# Substitutions in an antibody Fv against a MIP18 family-like protein

The target was a MIP18 family-like domain-containing protein from the TACK group.

Target sequence: MLFKRGGNFRRVSLRERVVEALKKVYDPEIPINIYDLGLVYGIEVHDSRVKVKMTLTAPGCPMAAYLPALVEEVIRQEVPEAEDVEVEVVWDPPWSPRRVTEEGRKRLKEIFGRDIVDEWIKRVEGGA

Starting Fv, numbered sequentially along each chain: VH: QVQLVQSGAEVKKPGSSVKVSCKASGYTSPLLIISWVRQAPGQGLEYLGYIDSSNGTTNYNEKFKGRVTITADKSTSTAYMELSSLRSEDTAVYYCARDNFEDHIYYGIDVWGQGTMVTVSS VL: DVVMTQSPLSLPVTLGQPASISCRSSQSLLSLMETSYLNWFQQRPGQSPRRLIYKASNRDSGVPDRFSGSGSGTDFTLKISRVEAEDVGVYYCMQELHWPLTFGQGTKLEIK

Predicted complex (target, then binder):
């Protein structure tokens, strides 16, 4: 797959396509994609096999089980050359609002009109 | 309209296992999460664990120390809960319940099966 | 585990009078988005639980408007504005934010 970037064309790697797919998956409560929320801990690509390691903001609860299934489905839809897709949920280290990407933080600030990630950091780390 | 129909009552001896089924119908989402809850006679509700029937993902209440196993058969829309090494205190009504997540909105546990009485006696 | 404490455990009520049930959580039930993941269920004699309220204050479909939920964080209340004979049963709160999911002890509502 090719697309224009800075006046040049280059191939988009399988890993890059997986990242773009993950950016289409939204948290069921927080209105940004899971990649920018910092839920993706790792992406392994071997030939046509894809393994995504991820966590959840509320570990262990049934609400959280929807995301791994949705991740798998979206990757299969958006990256058809990925013949095997595996999603692994991990609980250690636990998610932290410090994992939110710069783009995620900017997007949340646009939506809520304030630095909500900073508020989360203060709340989680005991700062008010 | 989602309905959950469970298997019939069981009488078991201590040390044996029981497997309760829960057949789901009337749902439109490809994602179906089934939780299991029990209620000892005259007592409150106790959460056992869940399964995501779409991919087999489970999580269990550590209180049961690996005695509970939850599985699903996607082709029959049926979830199963197996409890091993039964004790008299495992005598209870066992419920399955749907954990509802529709249109990207989490609604939580809402629809319950009719319950399955499991009696453990020597 | 998060402990859910209901009060009272037994609630005799005269028909047509209001009823109020308290539920307190040992930990906050507020998500990062400030949603309280607290549900209320009704269990009539011999029946499965029925959901009345989700996310602290949202009445489930088909639940009469005499039922209302309120509260946030750690302290929650279920109210019945006018108790009817069909309201007899046990009422449970349940939290869905912290693993494992936990229930209150139940409140038995009876007509006196």
């Amino acid at each position: 797959m090719l697309f224009k970037r800075g006046g040049n064309f280059r191939r988009v790697s399988l890993r890059e396509r997986v990242v773009e797919a993950l950016k289409k998956v939204y948290d069921p409560e927080i209105p940004i994609n899971i990649y920018d929320l910092g839920l993706v801990y790792g992406i392994e690509v071997h030939d046509s096999r894809v393994k995504v390691k991820m966590t959840l903001t509320a570990p262990g609860c049934p609400m959280a089980a929807y995301l791994p299934a949705l991740v798998e489905e979206v990757i299969r839809q958006e990256v058809p050359e990925a013949e095997d897709v595996e999603v692994e949920v991990v609980w250690d280290p636990p998610w932290s609002p410090r994992r939110v990407t710069e783009e995620g933080r900017k997007r949340l600030k646009e939506i809520f009109g304030r630095d909500i990630v900073d508020e989360w950091i203060k709340r989680v780390e005991g700062g008010a | 309209q989602v309905q959950l129909v469970q298997s019939g009552a069981e009488v078991k001896k201590p040390g044996s296992s029981v497997k309760v089924s829960c057949k789901a119908s009337g749902y439109t989402s490809p994602l179906l999460i089934i939780s299991w809850v029990r209620q000892a006679p005259g007592q409150g509700l106790e959460y056992l664990g869940y399964i995501d029937s779409s991919n087999g993902t489970t999580n269990y209440n550590e209180k049961f120390k690996g005695r509970v196993t939850i599985t699903a058969d996607k082709s029959t829309s049926t979830a199963y809960m197996e409890l091993s090494s039964l004790r008299s205190e495992d005598t209870a009504v066992y419920y399955c319940a749907r954990d509802n997540f529709e249109d990207h909105i989490y609604y939580g546990i809402d629809v319950w099966g009719q319950g399955t009485m499991v009696t453990v006696s020597s | 585990d998060v402990v859910m404490t209901q009060s009272p455990l037994s609630l005799p009520v005269t028909l047509g009078q209001p009823a109020s049930i308290s539920c307190r959580s040992s930990q906050s039930l507020l998500s990062l988005m400030e949603t309280s993941y607290l549900n209320w269920f009704q269990q009539r004699p011999g029946q499965s639980p029925r959901r009345l309220i989700y996310k602290a204050s949202n009445r489930d479909s088909g639940v009469p408007d005499r039922f209302s939920g309120s509260g946030s964080g750690t302290d929650f209340t279920l109210k019945i504005s006018r108790v009817e004979a069909e309201d007899v049963g046990v009422y449970y709160c349940m939290q869905e934010l912290h693993w494992p999911l936990t229930f209150g002890q139940g409140t038995k509502l009876e007509i006196k």

All structures and binding outcomes here were predicted by computation, and none came from an experiment.

## Trial 1

VH F101L with VH H104G left computed binding about unaltered. VH Phe101 had packed against target Pro28 and Tyr66, hydrogen bonding to the latter through its backbone; leucine kept only the Tyr66 packing. VH position 104 grazed the target with either residue. The starting design remained the template.

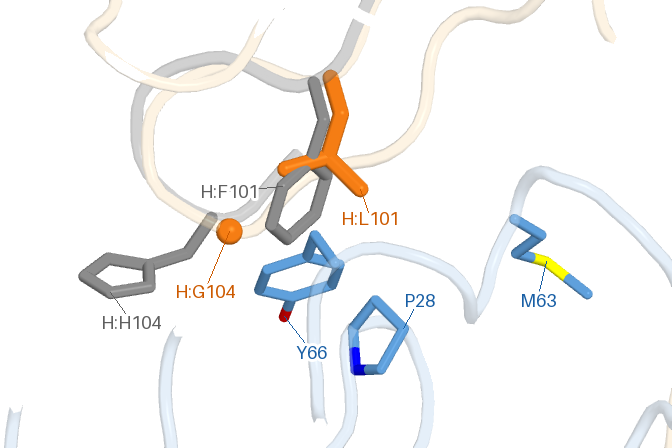
VH F101L and H104G near target Pro28, Met63 and Tyr66, with old side chains gray, new ones orange and target residues blue. Dashes in these pictures mark polar contacts in a single prediction; the text goes by what most predictions agree on, which may be fewer bonds.

## Trial 2

With VH I33T and VL L30E, binding was expected to stay level with the template. VH Ile33 had rested on target Pro62, Ala65 and Tyr66, whereas the smaller threonine reached only Tyr66. VL position 30 kept its backbone hydrogen bond to target Arg123, an interaction that needs no particular side chain.

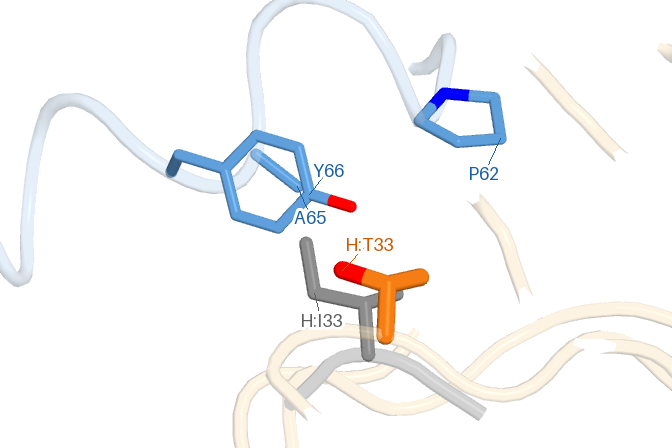
VH I33T beside target Pro62, Ala65 and Tyr66.

## Trial 3

VH I33F with VH D52I was a predicted gain for binding. VH Phe33 lay against target Pro62 and Tyr66, while VH Ile52 packed against target Ala65 and Ala69, which aspartate had only brushed. These helical alanines probably suited a hydrophobic neighbor better than a carboxylate. VL Glu34 also gained a salt bridge to target Arg123. Both substitutions entered the template.

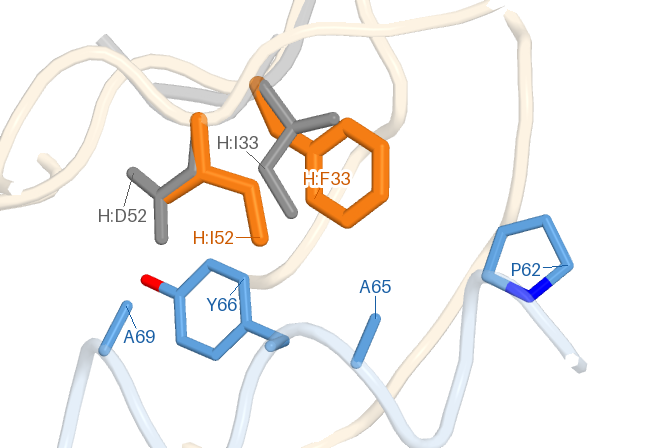
VH I33F and D52I with target Pro62, Ala65, Tyr66 and Ala69, the old binder overlaid on the new pose.

## Trial 4

VH F33S with VH I52V gave modelled engagement comparable to the template's. Serine lost the ring's contacts, but valine kept a hydrophobic group against target Ala65 and reached Tyr66. Hydrogen bonds from VH Tyr50 and Asn59 to the backbone of target Gly60 may have compensated.

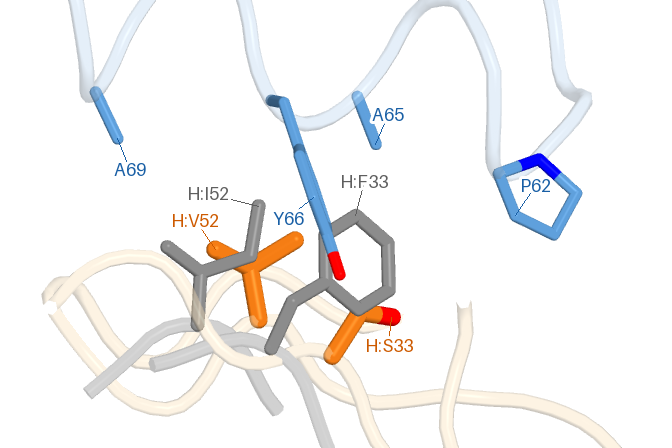
VH F33S and I52V facing target Pro62, Ala65, Tyr66 and Ala69.

## Trial 5

After VH N55D and VL L97I, predicted binding was on par with that of the template. Both original residues had made only glancing contacts. VH Asp55 brought a like charge near target Glu72, with no evident net penalty.

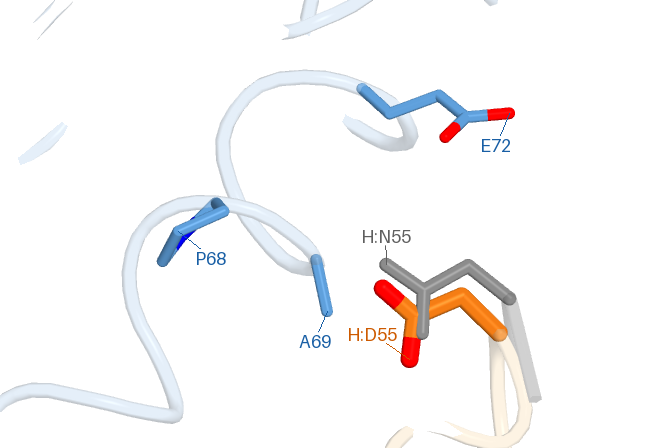
VH N55D near target Pro68, Ala69 and Glu72.

## Trial 6

VL S31Y with VL L32S gave far weaker computed binding. Tyrosine replaced a hydrogen bond to target Glu29 with packing against Glu29, Ala58 and Met63. VL Ser32 lost leucine's contacts with target Trp95, Trp120 and Arg123, and neighboring VL Met33 lost several of its own. The pair probably unseated a hydrophobic anchor in CDR-L1.

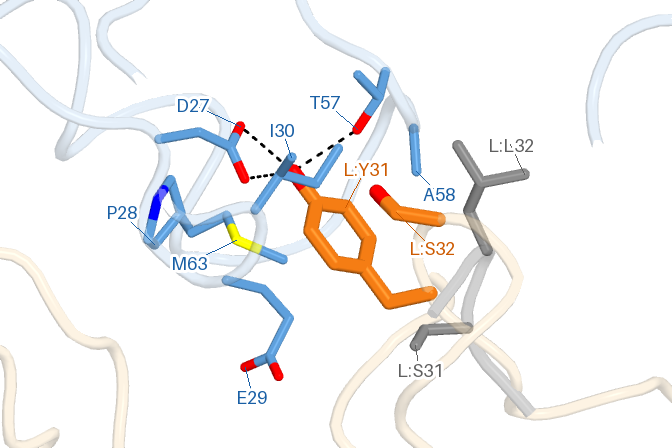
VL S31Y and L32S among target residues including Glu29, Thr57, Ala58 and Met63.

## Trial 7

With VH F101L and VL L101Y, binding was expected to match the template's. VH Leu101 again kept target Tyr66 and gave up Pro28. VL Tyr101 met target Pro62 as leucine had, suggesting room for a larger side chain.

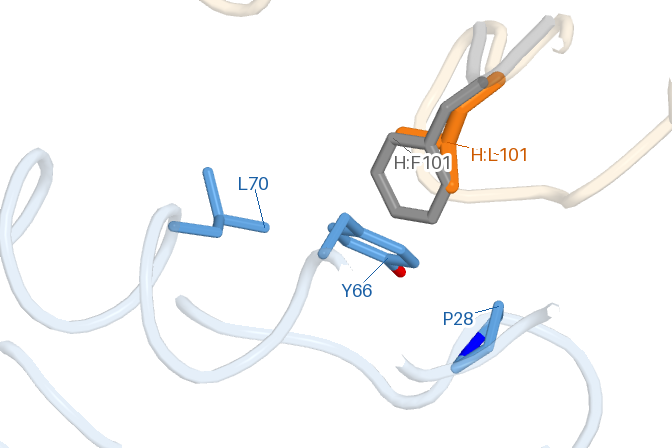
VH F101L near target Pro28, Tyr66 and Leu70.

## Trial 8

VH F33I with VH F101L was predicted to be binding-neutral. VH Ile33 only skimmed target Pro62 and Tyr66, while VH Leu101 still packed against Tyr66. The tolerated return to isoleucine suggested that VH D52I had supplied much of the gain in trial 3.

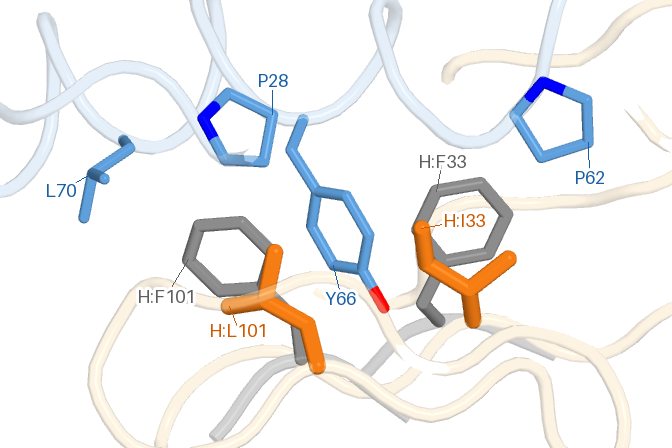
VH F33I and F101L with target Pro28, Pro62, Tyr66 and Leu70.

## Trial 9

VH S54V with VH Y106E reduced modelled engagement relative to the template. Valine reached target Glu73, where serine had made no lasting contact. However, VH Tyr106 had packed against target Met63 and shared a backbone hydrogen bond with Pro28, and glutamate did neither. Losing the ring may have loosened CDR-H3, since VH Phe101 also left Pro28.

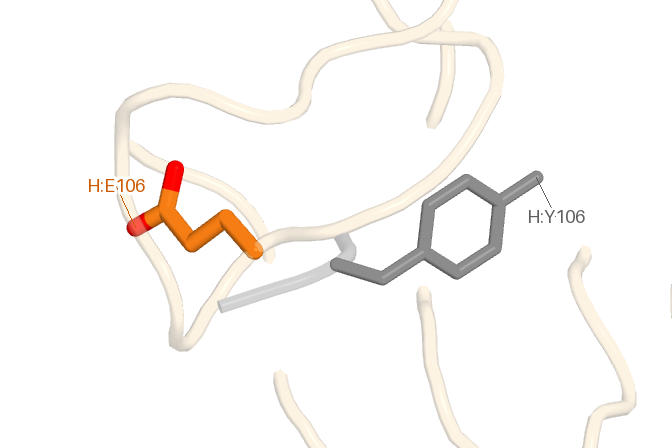
VH Y106E, the old binder overlaid on the new pose, with no target residue near enough to draw.

## Trial 10

After VH S29L and VL L101R, predicted binding was similar to the template's. VH position 29 lost only a marginal contact with target Tyr66. VL Arg101 preserved the packing against target Pro62, plausibly through the aliphatic part of its side chain.

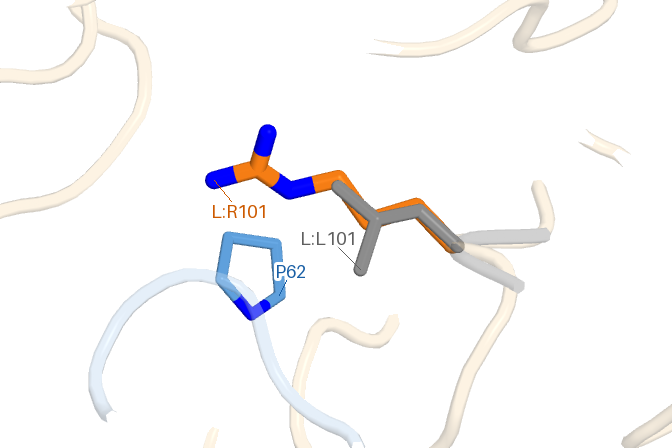
VL L101R beside target Pro62.

## Trial 11

VH S54V with VH Y106H gave weaker computed binding. Valine merely brushed target Ala69, and histidine, though aromatic, kept neither tyrosine's packing against target Met63 nor its backbone bond with Pro28. Loss of VH Tyr106 seemed the likelier cause, but as in trial 9 it could not be separated from S54V.

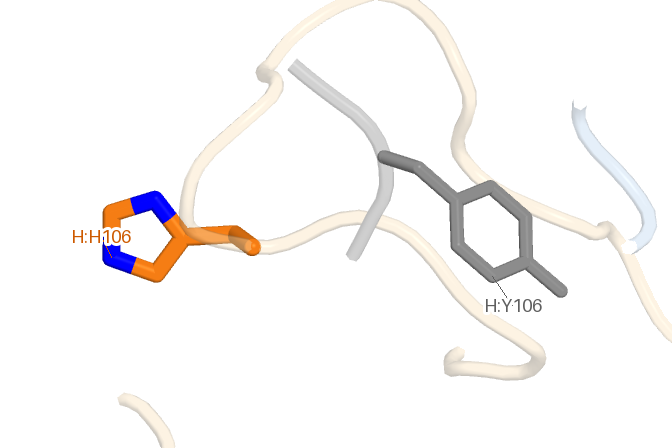
VH Y106H, the old binder overlaid on the new pose, with no target residue in drawing range.

## Trial 12

With VH F101Y and VL Y37E, binding was expected to decrease relative to the template. VH Tyr101 added contacts with target Met63 and Leu70. VL Tyr37, however, had hydrogen bonded to target Glu29 and packed against it and Met63, whereas glutamate set a negative charge beside Glu29. VL Ser31 also lost its bond there. Repulsion and lost hydrogen bonds probably outweighed the added packing.

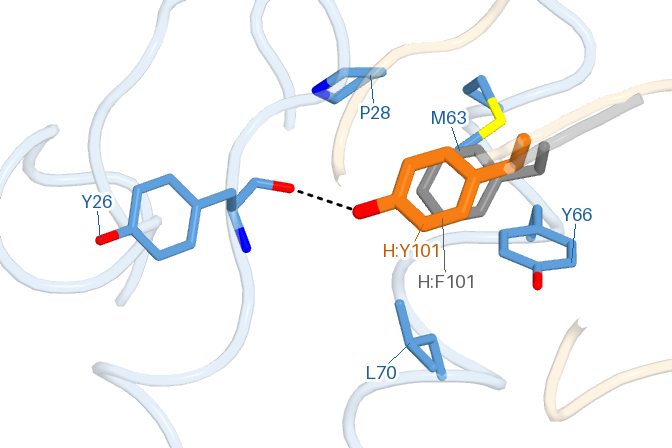
VH F101Y among target Tyr26, Pro28, Met63, Tyr66 and Leu70.

## Trial 13

VH I52R with VL T35S was a predicted loss for binding. Arginine formed salt bridges with target Glu72 and Glu73 but left Ala65, while VL Ser35 lost threonine's hydrogen bond to target Glu29. VH Phe33 and Tyr106 each lost a contact too. Surface salt bridges often yield little once water has been displaced, and these apparently failed to cover the losses.

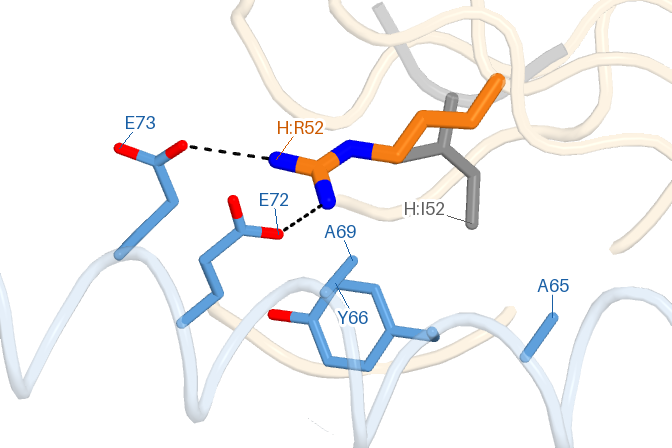
VH I52R facing target Ala65, Tyr66, Ala69, Glu72 and Glu73.

## Trial 14

VH F33W with VH S54Y improved modelled engagement relative to the template. Tryptophan kept target Pro62 and Tyr66 and added Met63 and Ala65. VH Tyr54 lay against target Ala69, Glu72 and Glu73, beyond serine's reach. The larger side chains probably helped by covering more of the helix, though their separate shares were unknown. Both were carried forward.

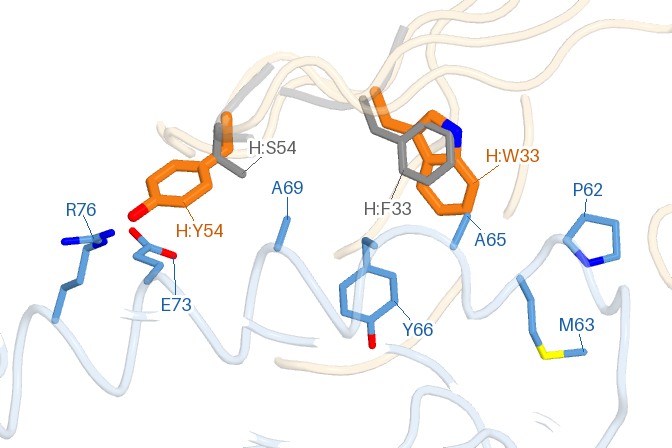
VH F33W and S54Y along target residues including Pro62, Met63, Tyr66, Ala69 and Glu73.

## Trial 15

After VL L97Y and VL W99T, predicted binding was on par with that of the template, which was retained. In place of light contacts, tyrosine packed against target Cys61 and threonine hydrogen bonded to the backbone of target Gly60. The contacts did not explain the absence of a gain.

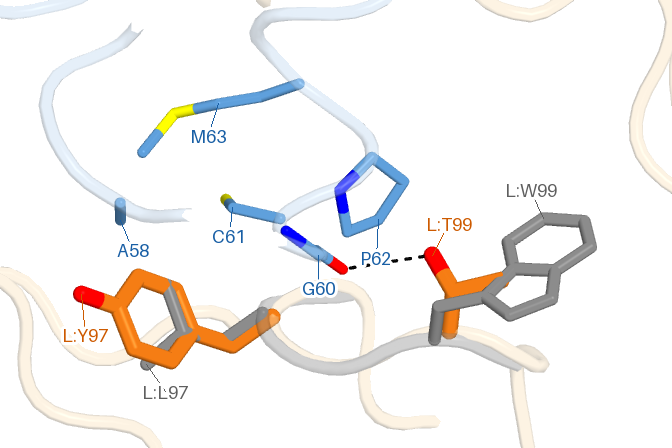
VL L97Y and W99T near target Ala58, Gly60, Cys61, Pro62 and Met63.

## Trial 16

VH N55L with VL E96D gave tighter computed binding. VH Asn55 had packed only against target Ala69; leucine also reached Tyr66, Leu70 and Glu73. VH Tyr54 gained hydrogen bonds to target Glu73 and Gln77. Because VL position 96 scarcely met the target with either residue, leucine's nonpolar fit was the likelier cause, although it was not tested alone. Both substitutions joined the template.

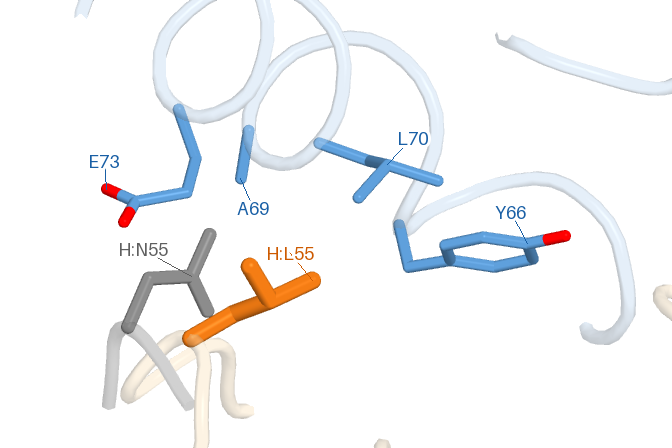
VH N55L with target Tyr66, Ala69, Leu70 and Glu73, the old binder overlaid on the new pose.

## Trial 17

With VH Y54F and VH Y106E, binding was expected to fall far below the template's. Lacking the hydroxyl, VH Phe54 lost the hydrogen bonds to target Glu73 and Gln77 and made no stable contact. VH Glu106 again lost target Pro28 and Met63. The pose shifted, and VH Trp33 and Leu55 lost some of their earlier packing, perhaps because two supports had gone at once.

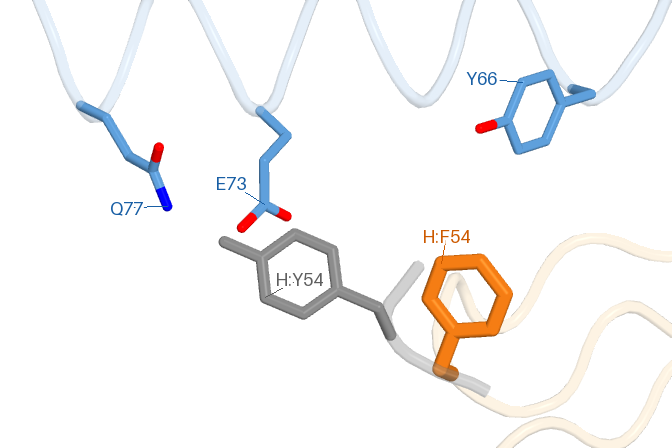
VH Y54F near target Tyr66, Glu73 and Gln77.

## The resulting design

The best design was that of trial 16, predicted to bind far better than the start. It carried VH I33W, D52I, S54Y and N55L, together with VL E96D.

Final sequence: VH: QVQLVQSGAEVKKPGSSVKVSCKASGYTSPLLWISWVRQAPGQGLEYLGYIISYLGTTNYNEKFKGRVTITADKSTSTAYMELSSLRSEDTAVYYCARDNFEDHIYYGIDVWGQGTMVTVSS VL: DVVMTQSPLSLPVTLGQPASISCRSSQSLLSLMETSYLNWFQQRPGQSPRRLIYKASNRDSGVPDRFSGSGSGTDFTLKISRVEAEDVGVYYCMQDLHWPLTFGQGTKLEIK

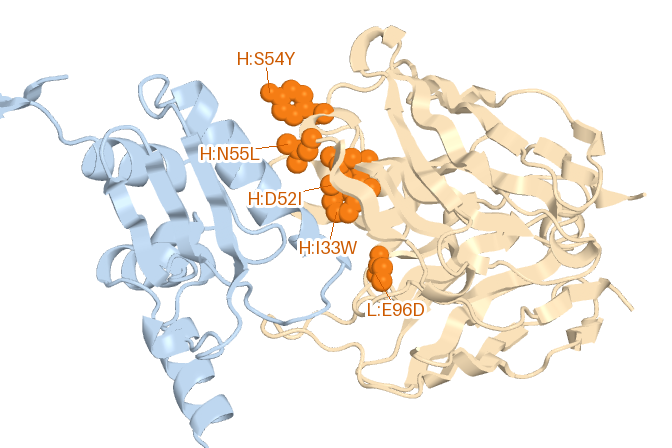
The whole final complex, with the target pale blue, the binder pale orange and side chains that differ from the start as orange spheres.

The predictions favored hydrophobic and aromatic coverage of the target helix bearing Met63, Tyr66 and Ala69. This meant tryptophan at VH 33, aliphatic residues at VH 52 and 55, and a tyrosine at VH 54 able to hydrogen bond to target Glu73 and Gln77. They also favored keeping VH Tyr106 against target Met63 and Pro28.

In CDR-L1, they favored neutral hydrogen bond donors, VL Ser31 and Tyr37, at target Glu29. Hydrophobic VL Leu32 and Met33 covered the patch around target Trp120, and acidic VL Glu34 paired with target Arg123.

Since every substitution came paired, individual blame remained an inference. The predictions nevertheless argued against an acid beside target Glu29, a bulky VL 31 with a small VL 32, arginine at VH 52 with serine at VL 35, and replacement of VH Tyr106. VH 101 tolerated leucine, and VL 97, 99 and 101 accepted varied side chains with little predicted effect.